The target is a bacterial thioesterase with this sequence: MKKEQFSRFYEMETRWYDEDMLGHINHGTAVAYFEDARIRHASEIGLSPFESDKFPFIVASMTFNFLKQIKHPKNLIVGLKISRIGSKSFDYEYGLFMENDDECAISCIMTMVCFDFEEQKSVQVFNEIKKEFKGEMK

The starting design was a 68-residue minibinder: PARFTVTLIFPEDAEVPDFPESETVEILSREGKTVVFAVKGEEAADAYMKVVMGVIGLKQVHVQRDFN

Predicted complex (target, then binder):
């Protein structure tokens, strides 16, 4: 997995309390970095929640691969793209990279279902997501 | 209530820890370096994700929401 396969990038800084007793970034903290990237991406394409409310998505699944440890406070980069669109679902694909390292440290794929929380039912993939995915194909 | 299936995969050189069961967590299988759990409820799944993600030596974690 290389940085070139992603279309959006989000810079982040590690904080001292993000580390475990061995100076490595805790895996749960990495999940927070991916969620931060997803929120920032959604805001950029016009799907941001108001305040701190949920996006109009349900997470159907998540798969994390832990490829290398992240040590010491570092600048991190999260690469993100939409890698699949179905009728009512789509996939976010992420790569977490250390600054100046082209090898992915942690990868993630999240399958999202577009959802109407008021009617409690899945809906077709939003146009904002479709536009983002079409941009990926070019 | 929502149900989730969580799969943990450990590297070949890692010891697989013992995982306790509870009212919301059931071990579905434990074979080699793979452990599979059922977790009932979204709050239990969120709490359990924090515990699971703190386990040292994980190679892969998969979480699947059961929609049926």
């Amino acid at each position: 997995m290389k940085k070139e396969q992603f279309s959006r990038f989000y810079e982040m800084e590690t904080r001292w309390y993000d580390e475990d007793m061995l100076g490595h970034i805790n895996h749960g903290t990495a999940v927070a970095y991916f969620e931060d990237a997803r929120i920032r991406h959604a805001s950029e394409i016009g799907l941001s929640p108001f305040e701190s409310d949920k996006f109009p998505f349900i997470v159907a699944s998540m798969t994390f691969n832990f490829l290398k440890q992240i040590k010491h406070p570092k600048n991190l980069i999260v690469g993100l793209k939409i890698s699949r669109i179905g009728s009512k679902s789509f996939d976010y694909e992420y790569g977490l990279f250390m600054e100046n390292d082209d090898e992915c440290a942690i990868s993630c794929i999240m399958t999202m279902v577009c959802f109407d929380f008021e009617e409690q039912k899945s809906v077709q993939v939003f146009n904002e997501i479709k536009k983002e995915f079409k941009g990926e194909m070019k | 209530p929502a149900r989730f299936t969580v799969t943990l995969i450990f590297p070949e050189d890692a010891e697989v820890p013992d995982f306790p069961e509870s009212e919301t967590v059931e071990i579905l299988s434990r074979e080699g370096k793979t452990v599979v759990f059922a977790v009932k409820g979204e709050e239990a799944a969120d709490a359990y994700m924090k515990v699971v993600m703190g386990v040292i030596g994980l190679k892969q974690v998969h979480v699947q929401r059961d929609f049926n």

Every structure and effect described here rests on a prediction model's assessment of the interface, and none was measured.

## Round 1: M53L

From what the model said, M53L likely had no effect on binding. In a binder loop, Met53 had rested against target His27, Gly28, Val31, Phe64 and Phe66. The shorter leucine kept the first three but no longer reached the phenylalanines, while binder Val63 picked up target Met62. Methionine's full reach seemed dispensable, and the starting design remained the template.

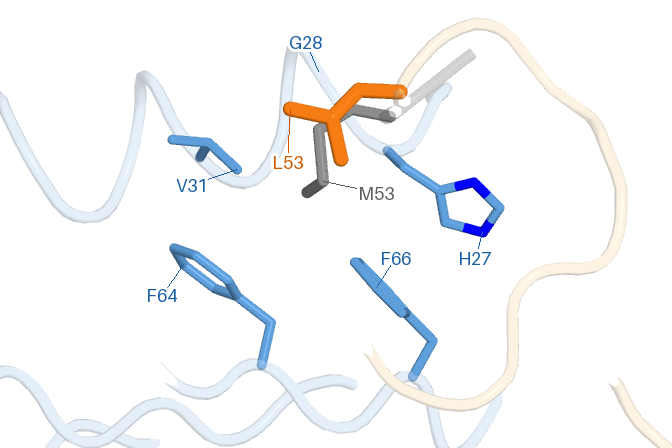
M53L beside target His27, Gly28, Val31, Phe64 and Phe66, with the old side chain in gray, the new one in orange and target residues in blue. The close-ups each come from a single predicted structure, whose polar contacts are dashed; some don't hold up in repeat predictions, and the text doesn't count them.

## Round 2: K59R/H62Y

Under K59R/H62Y, interaction with the target was predicted to be disfavoured. Both positions lay in the binder's fourth strand, where Arg59 kept the backbone hydrogen bond to target Phe66. Binder His62 had hydrogen-bonded to target Thr63 and the Met62 backbone, whereas tyrosine only leaned on Ser61 and Thr63.

Binder Val63 gained contact with target Met62, but Gln64 lost its bond to target Ala60, and Phe67 left target Ile58. The missing hydrogen bonds were a plausible cause, although neither change was tested alone.

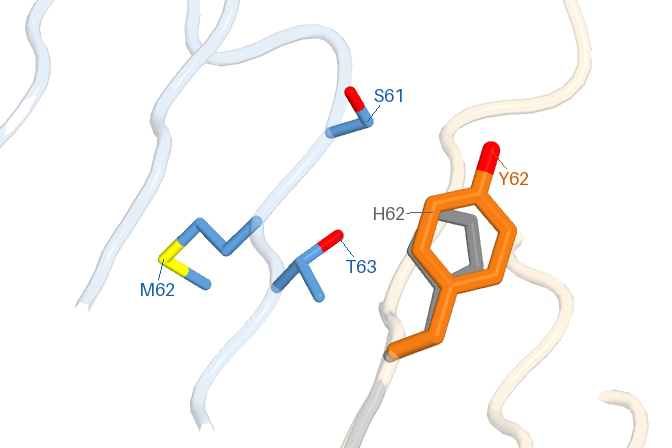
H62Y with target Ser61, Met62 and Thr63.

## Round 3: L58F

The predicted outcome for L58F, compared with the template, was a wash. The binder's loop residue Leu58 had touched target Phe66, and phenylalanine reached both Phe66 and His27. Binder Val61 meanwhile traded target Phe66 for Phe64. The site apparently had room for a larger hydrophobic group without rewarding it.

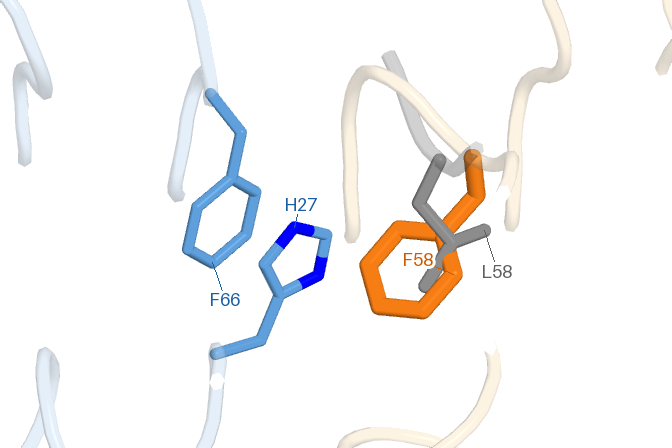
L58F with target His27 and Phe66.

## Round 4: Q64Y

With Q64Y, the binder was expected to bind less tightly. Gln64, in its fourth strand, had hydrogen-bonded to the backbone of target Ala60. Tyrosine lost that bond and only grazed target Ala60 and Ser61, so its bulky ring seemed to find little to settle against.

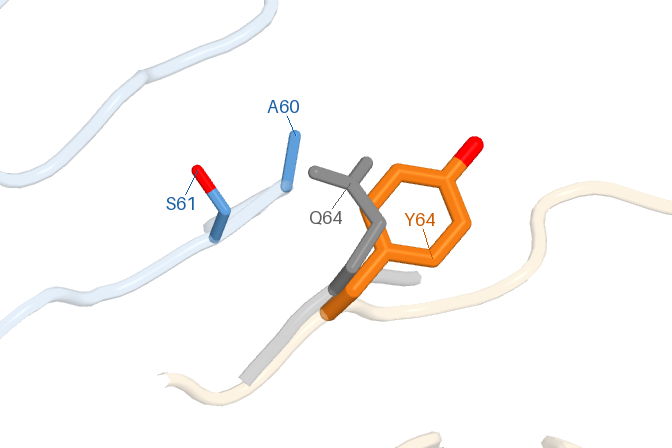
Q64Y near target Ala60 and Ser61.

## Round 5: Q60G

In the Q60G variant, the modelled interaction was weakened. The binder's strand residue Gln60 had lain against target Thr63 and hydrogen-bonded to Asn65. Glycine did neither and merely brushed target Phe64 and Phe66, although binder Val63 gained target Met62. Besides removing a polar contact, glycine may have loosened the strand through its flexibility.

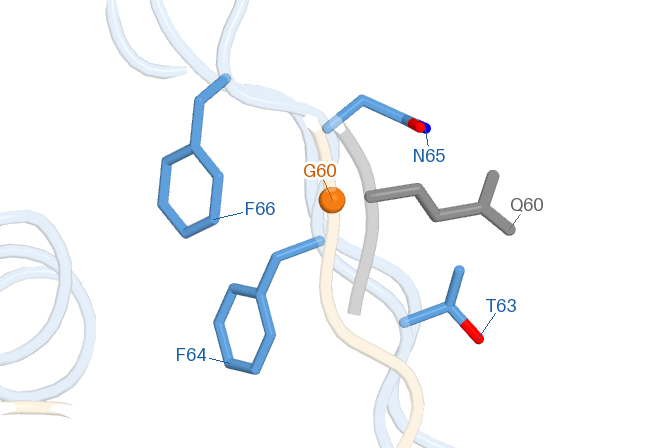
Q60G with target Thr63, Phe64, Asn65 and Phe66.

## Round 6: L58K

When L58K was made, predicted recognition of the target deteriorated sharply. Binder Leu58 had sat against target Phe66, but with lysine the model could not place the binder reliably, leaving no new contacts to interpret. A reasonable inference was that a charged group fitted poorly beside that aromatic ring.

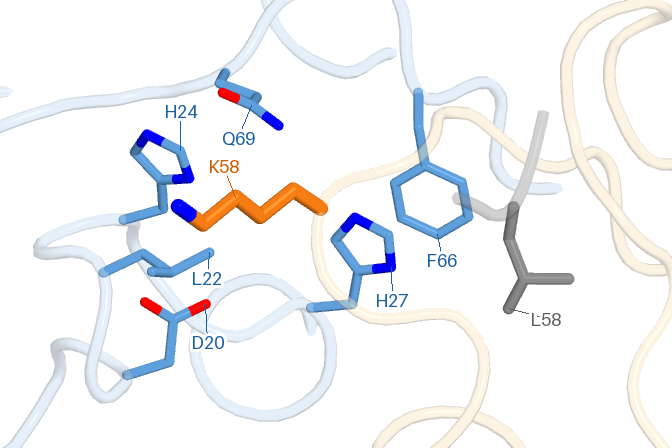
L58K laid onto the earlier design's pose, with target Asp20, Leu22, His24, His27, Phe66 and Gln69.

## Round 7: M53V/F67R

According to the model, M53V/F67R likely left binding unchanged. Binder Val53 kept target His27, Val31 and Phe66 and added a backbone hydrogen bond to His27, but gave up Gly28 and Phe64. Near the binder's C-terminus, Phe67 had covered target Ile58 and Ala60, while arginine found no lasting partner. That ring appeared expendable, unless the two changes offset each other.

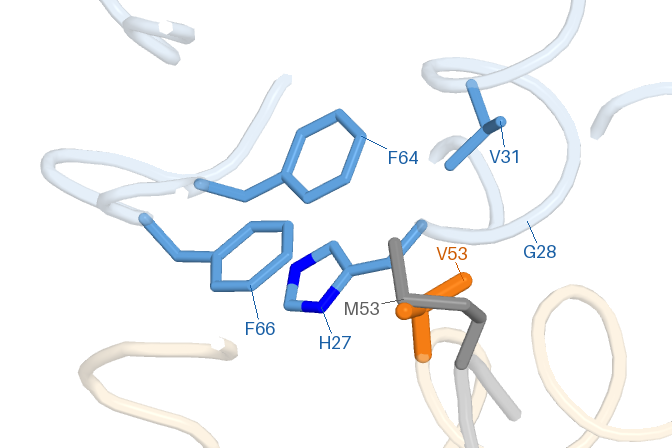
M53V with target His27, Gly28, Val31, Phe64 and Phe66.

## Round 8: K59E

Under K59E, the computed interaction was unaffected. Lysine and glutamate at this binder strand position made the same backbone-to-backbone hydrogen bond with target Phe66. A contact made through the main chain depends little on side-chain charge, which probably explained why the reversal was tolerated.

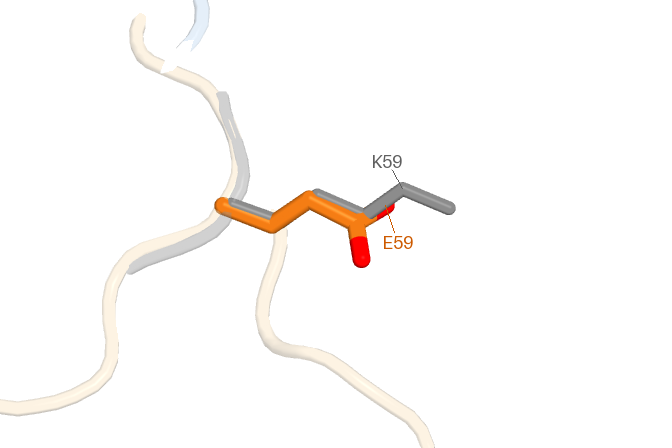
K59E, with no target residue close enough to be drawn.

## Round 9: Q64R

Set against the template, Q64R came out as a predicted wash. Like tyrosine in round 4, arginine lost binder Gln64's hydrogen bond to target Ala60 and only skimmed Ala60 and Ser61. Losing that bond therefore could not by itself explain the tyrosine result. A flexible polar side chain may simply have been easier to accommodate than a rigid ring.

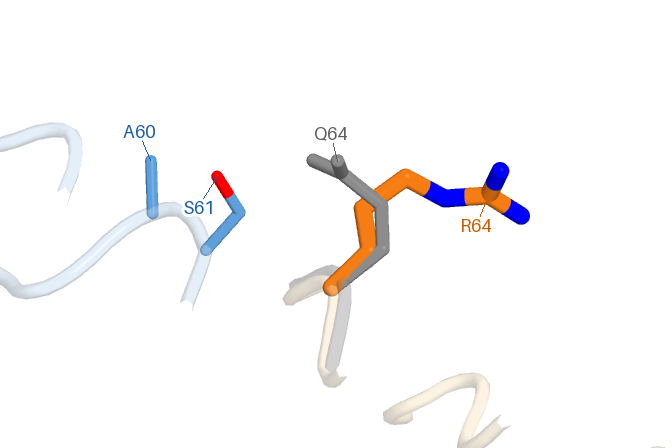
Q64R near target Ala60 and Ser61.

## Round 10: Q64E/R65W

With Q64E/R65W, the binder was expected to bind about as tightly as the template. Its Glu64 lost the hydrogen bond to target Ala60 and made only glancing contact. Its Trp65 kept the backbone pairing with Ala60 but lay against target Val59, Ser61 and Met62, whereas arginine had lain against Ile58 and Ala60.

Elsewhere, binder Tyr48, Val52 and Val61 gained contacts with target His27, while binder Met53 lost His27 and Phe66. The gains and losses seemed to cancel.

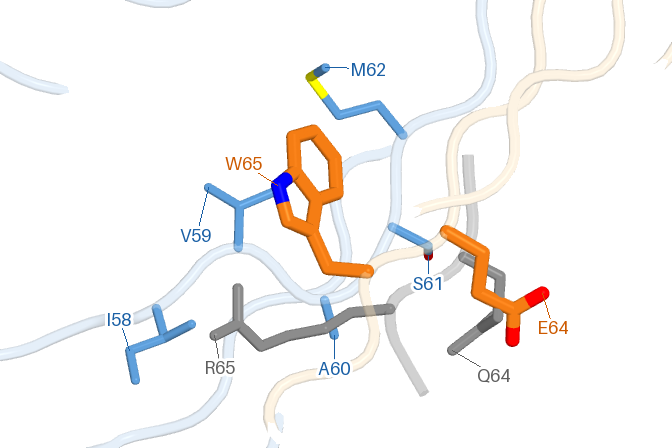
Q64E/R65W with target Ile58, Val59, Ala60, Ser61 and Met62.

## Round 11: L58R

In the L58R variant, the predicted interaction was greatly weakened. The binder's leucine against target Phe66 was again replaced by a positive charge, and again no trustworthy bound arrangement emerged. Taken with the lysine and phenylalanine results, this suggested that binder position 58 needed to be hydrophobic.

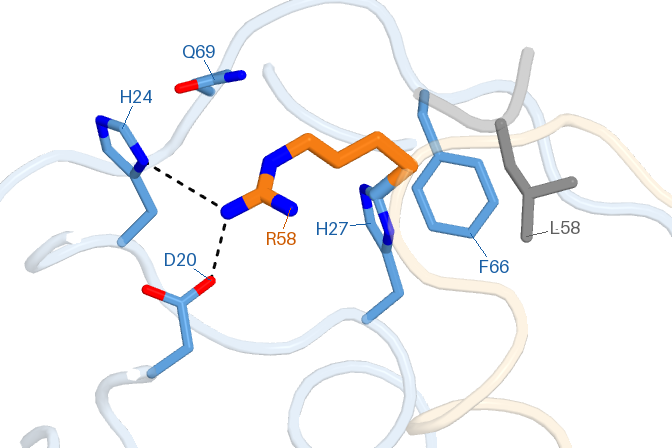
L58R with target Asp20, His24, His27, Phe66 and Gln69.

## Round 12: R65K/F67I

Once R65K/F67I was made, modelled recognition of the target deteriorated. Binder Lys65 retained the backbone bond and packing with target Ala60 but lost Ile58, and binder Ile67 held neither of phenylalanine's contacts. Both positions had thus let go of target Ile58. That might explain why this pair cost more than the one in round 7, which left Arg65 in place.

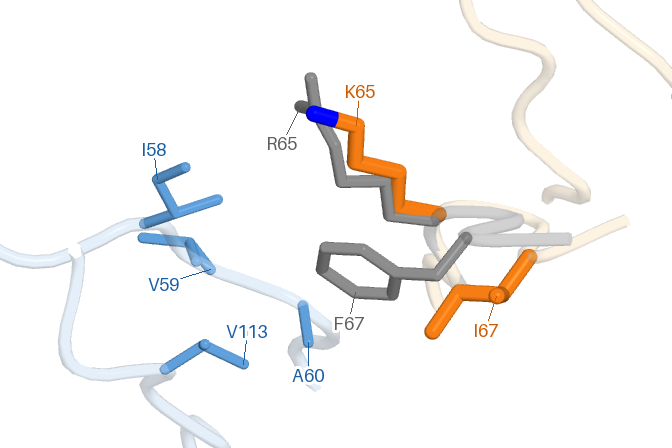
R65K/F67I with target Ile58, Val59, Ala60 and Val113.

## Round 13: E21D

From what the model said, E21D likely made no difference to binding. This binder loop position had no persistent contact with the target as either glutamate or aspartate, and shortening the side chain preserved its charge.

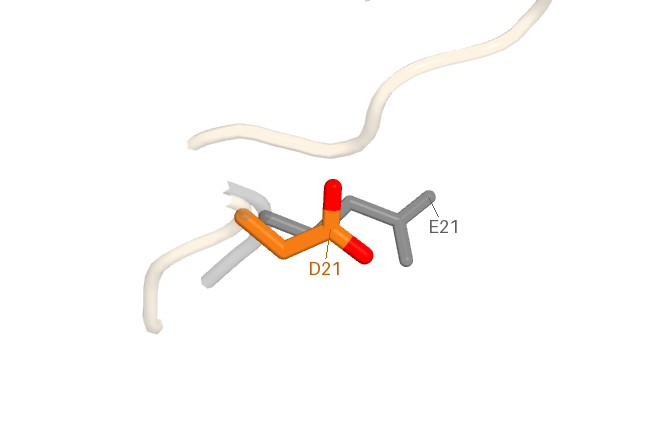
E21D, with no target residue near enough to be drawn.

## Round 14: M53L/K59P

Under M53L/K59P, interaction with the target was computed to be disfavoured. Binder Leu53 touched only target His27 and Phe66 from methionine's former patch. Binder Pro59 kept the backbone bond to Phe66 and also pressed against it, and binder Gly57 gained a backbone bond to His27.

These contacts did not clearly explain the loss. Since M53L alone had been neutral, suspicion fell on proline, whose ring restricts the backbone in ways that often suit strands poorly, or on the combination.

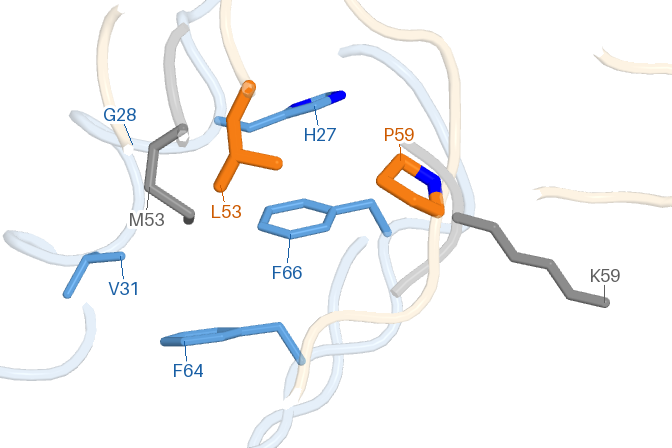
M53L/K59P with target His27, Gly28, Val31, Phe64 and Phe66.

## Round 15: I56R

The predicted outcome for I56R, relative to the template, was a gain. The binder's loop residue Ile56 had made no consistent contact, whereas arginine just reached target Leu22. Binder Val63 also gained target Met62, but that had happened in neutral and losing variants too.

Such light contacts explained little, though the positive charge may have suited the target loop bearing Asp20. I56R was carried forward into a new template.

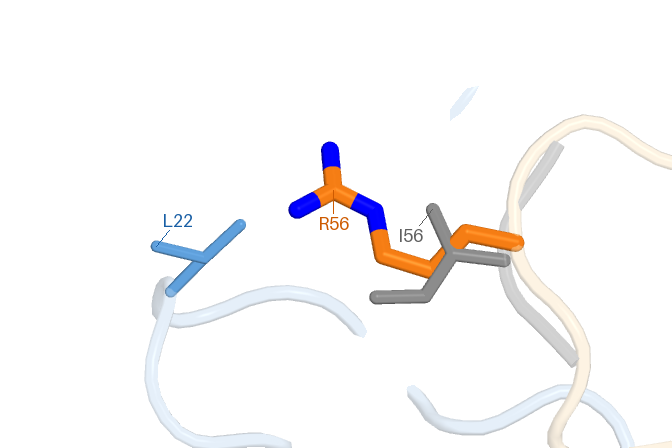
I56R near target Leu22.

## Round 16: E43S/Q60N

With E43S/Q60N, the binder was expected to bind much more tightly than the I56R template. Its loop position 43 had no stable target contact before or after. In its fourth strand, the shorter Asn60 kept the hydrogen bond to target Asn65 and exchanged packing against Thr63 for a hydrogen bond to the Phe64 backbone.

The binder's helix also gained contacts: Ala44 met target Val59 and Met62, and Tyr48 hydrogen-bonded to the backbone of target His27. Binder Met53 withdrew from target His27, Phe64 and Phe66. The helix seemed to have seated better, but whether that came from the shorter amide, the removed charge or both could not be separated. Both changes joined the template.

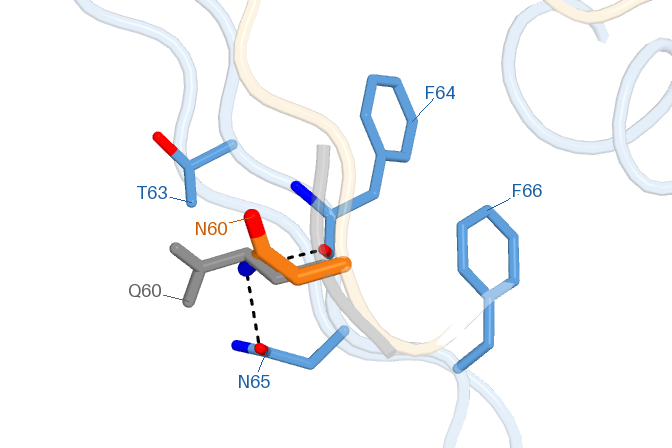
Q60N with target Thr63, Phe64, Asn65 and Phe66.

## Round 17: Y48F/K59E

In the Y48F/K59E variant, the modelled interaction was severely weakened. In the binder's helix, Tyr48 had bonded to the target His27 backbone while nestling among His27, Gly28, Val31, Met62 and Phe64. Phenylalanine, which lacks only the hydroxyl, held none of these steadily. Binder Ala44 lost target Val59 and Met62, Met49 lost target Gly28, and Met53 returned to target His27, Val31 and Phe64.

Binder Glu59 kept its backbone bond to target Phe66. Because K59E had been neutral on the starting design, the missing hydroxyl was the likelier cause, although Y48F was not tested alone.

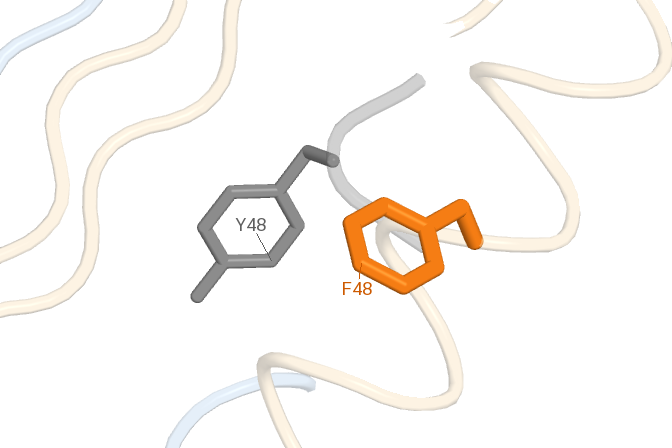
Y48F with the old binder laid onto the new pose and no target residue close enough to be drawn.

## Round 18: A44L/L58Q

When A44L/L58Q was made, predicted recognition deteriorated greatly. In the binder's helix, Leu44 kept alanine's contacts with target Val59 and Met62 and added Ala60 and Ser61. Binder Gln58 still touched target Phe66, but a side-chain hydrogen bond to His27 replaced leucine's backbone bond and packing there.

Binder Met49 lost target Val31, Met53 lost target Gly28, and Gly57 lost its bond to target His27. A polar residue at 58 may have been unwelcome, as the charged ones were, or the bulk at 44 may have displaced the helix.

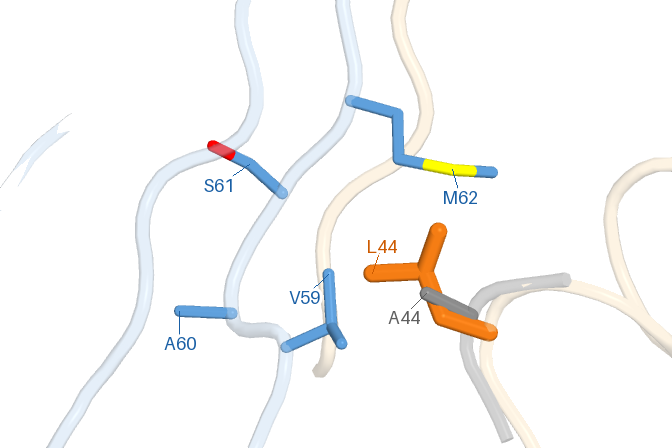
A44L with target Val59, Ala60, Ser61 and Met62.

## Round 19: V55M/R56K

Going by the model, V55M/R56K likely had no effect on binding. Binder Val55 had only grazed target His27, and methionine formed a backbone-to-backbone bond with it. In the template, binder Arg56 made a salt bridge with target Asp20 and touched Leu22, and lysine kept only the Asp20 contacts.

In the same binder loop, Gly57 and Leu58 lost their backbone bonds to target His27, and Met53 lost target Gly28. The preserved charge and the new bond may have balanced these losses, and the template stayed as it was.

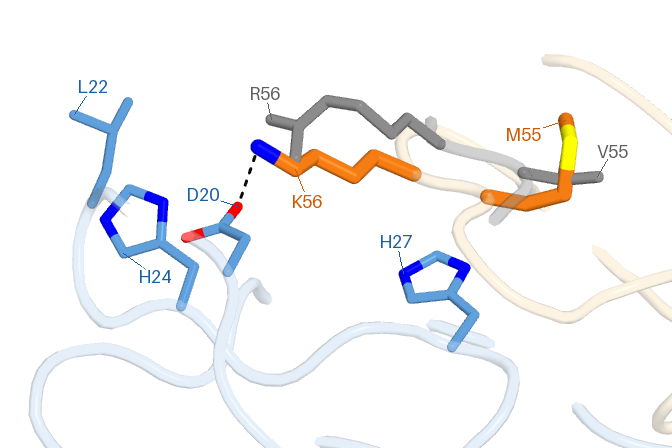
V55M/R56K with target Asp20, Leu22, His24 and His27.

## The final design and what the target wants

The best design was E43S/I56R/Q60N, with a confidently modelled interface and predicted binding far better than at the start: PARFTVTLIFPEDAEVPDFPESETVEILSREGKTVVFAVKGESAADAYMKVVMGVRGLKNVHVQRDFN

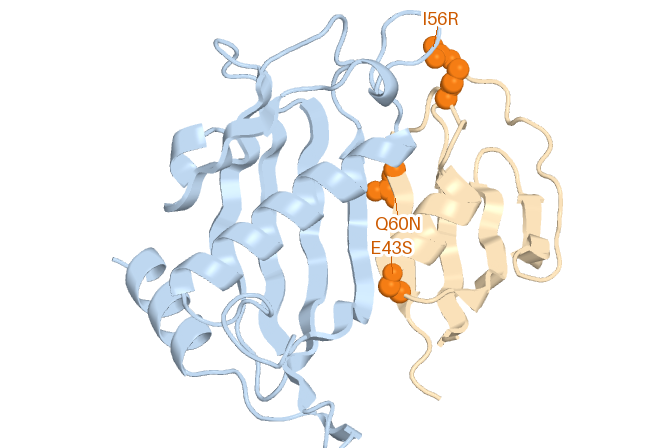
The whole final complex, with the target in pale blue, the binder in pale orange and side chains that differ from the start as orange spheres.

The predictions favoured a binder that paired a strand with the target's own. Binder Lys59, Val61, Val63 and Arg65 made backbone bonds to target Phe66, Phe64, Met62 and Ala60, respectively, with the valines adding hydrophobic packing. Between them, the favoured side chains could hydrogen-bond: asparagine at binder position 60, histidine at 62 and glutamine at 64, where arginine also served. At the strand's end, keeping some cover over target Ile58 from binder position 65 or 67 appeared useful.

In the binder's helix, the predictions favoured a small Ala44 against target Val59 and Met62, and a tyrosine at 48 that could both fill the hydrophobic patch and bond to the target His27 backbone, supported by binder Met49 and Val52. The evidence for 44 and 48 came from paired changes. In the following binder loop, the preferences were a positive charge at 56 near target Asp20 and leucine or phenylalanine at 58 against target Phe66, while 53 tolerated other aliphatic residues.

The clearest thing to avoid was a positive charge at binder position 58. Glycine at 60 and tyrosine at 64 also lowered predicted binding on their own. Phe48, Leu44, Gln58, Pro59 and Tyr62 in the binder appeared only in losing pairs, so the case against each was less certain.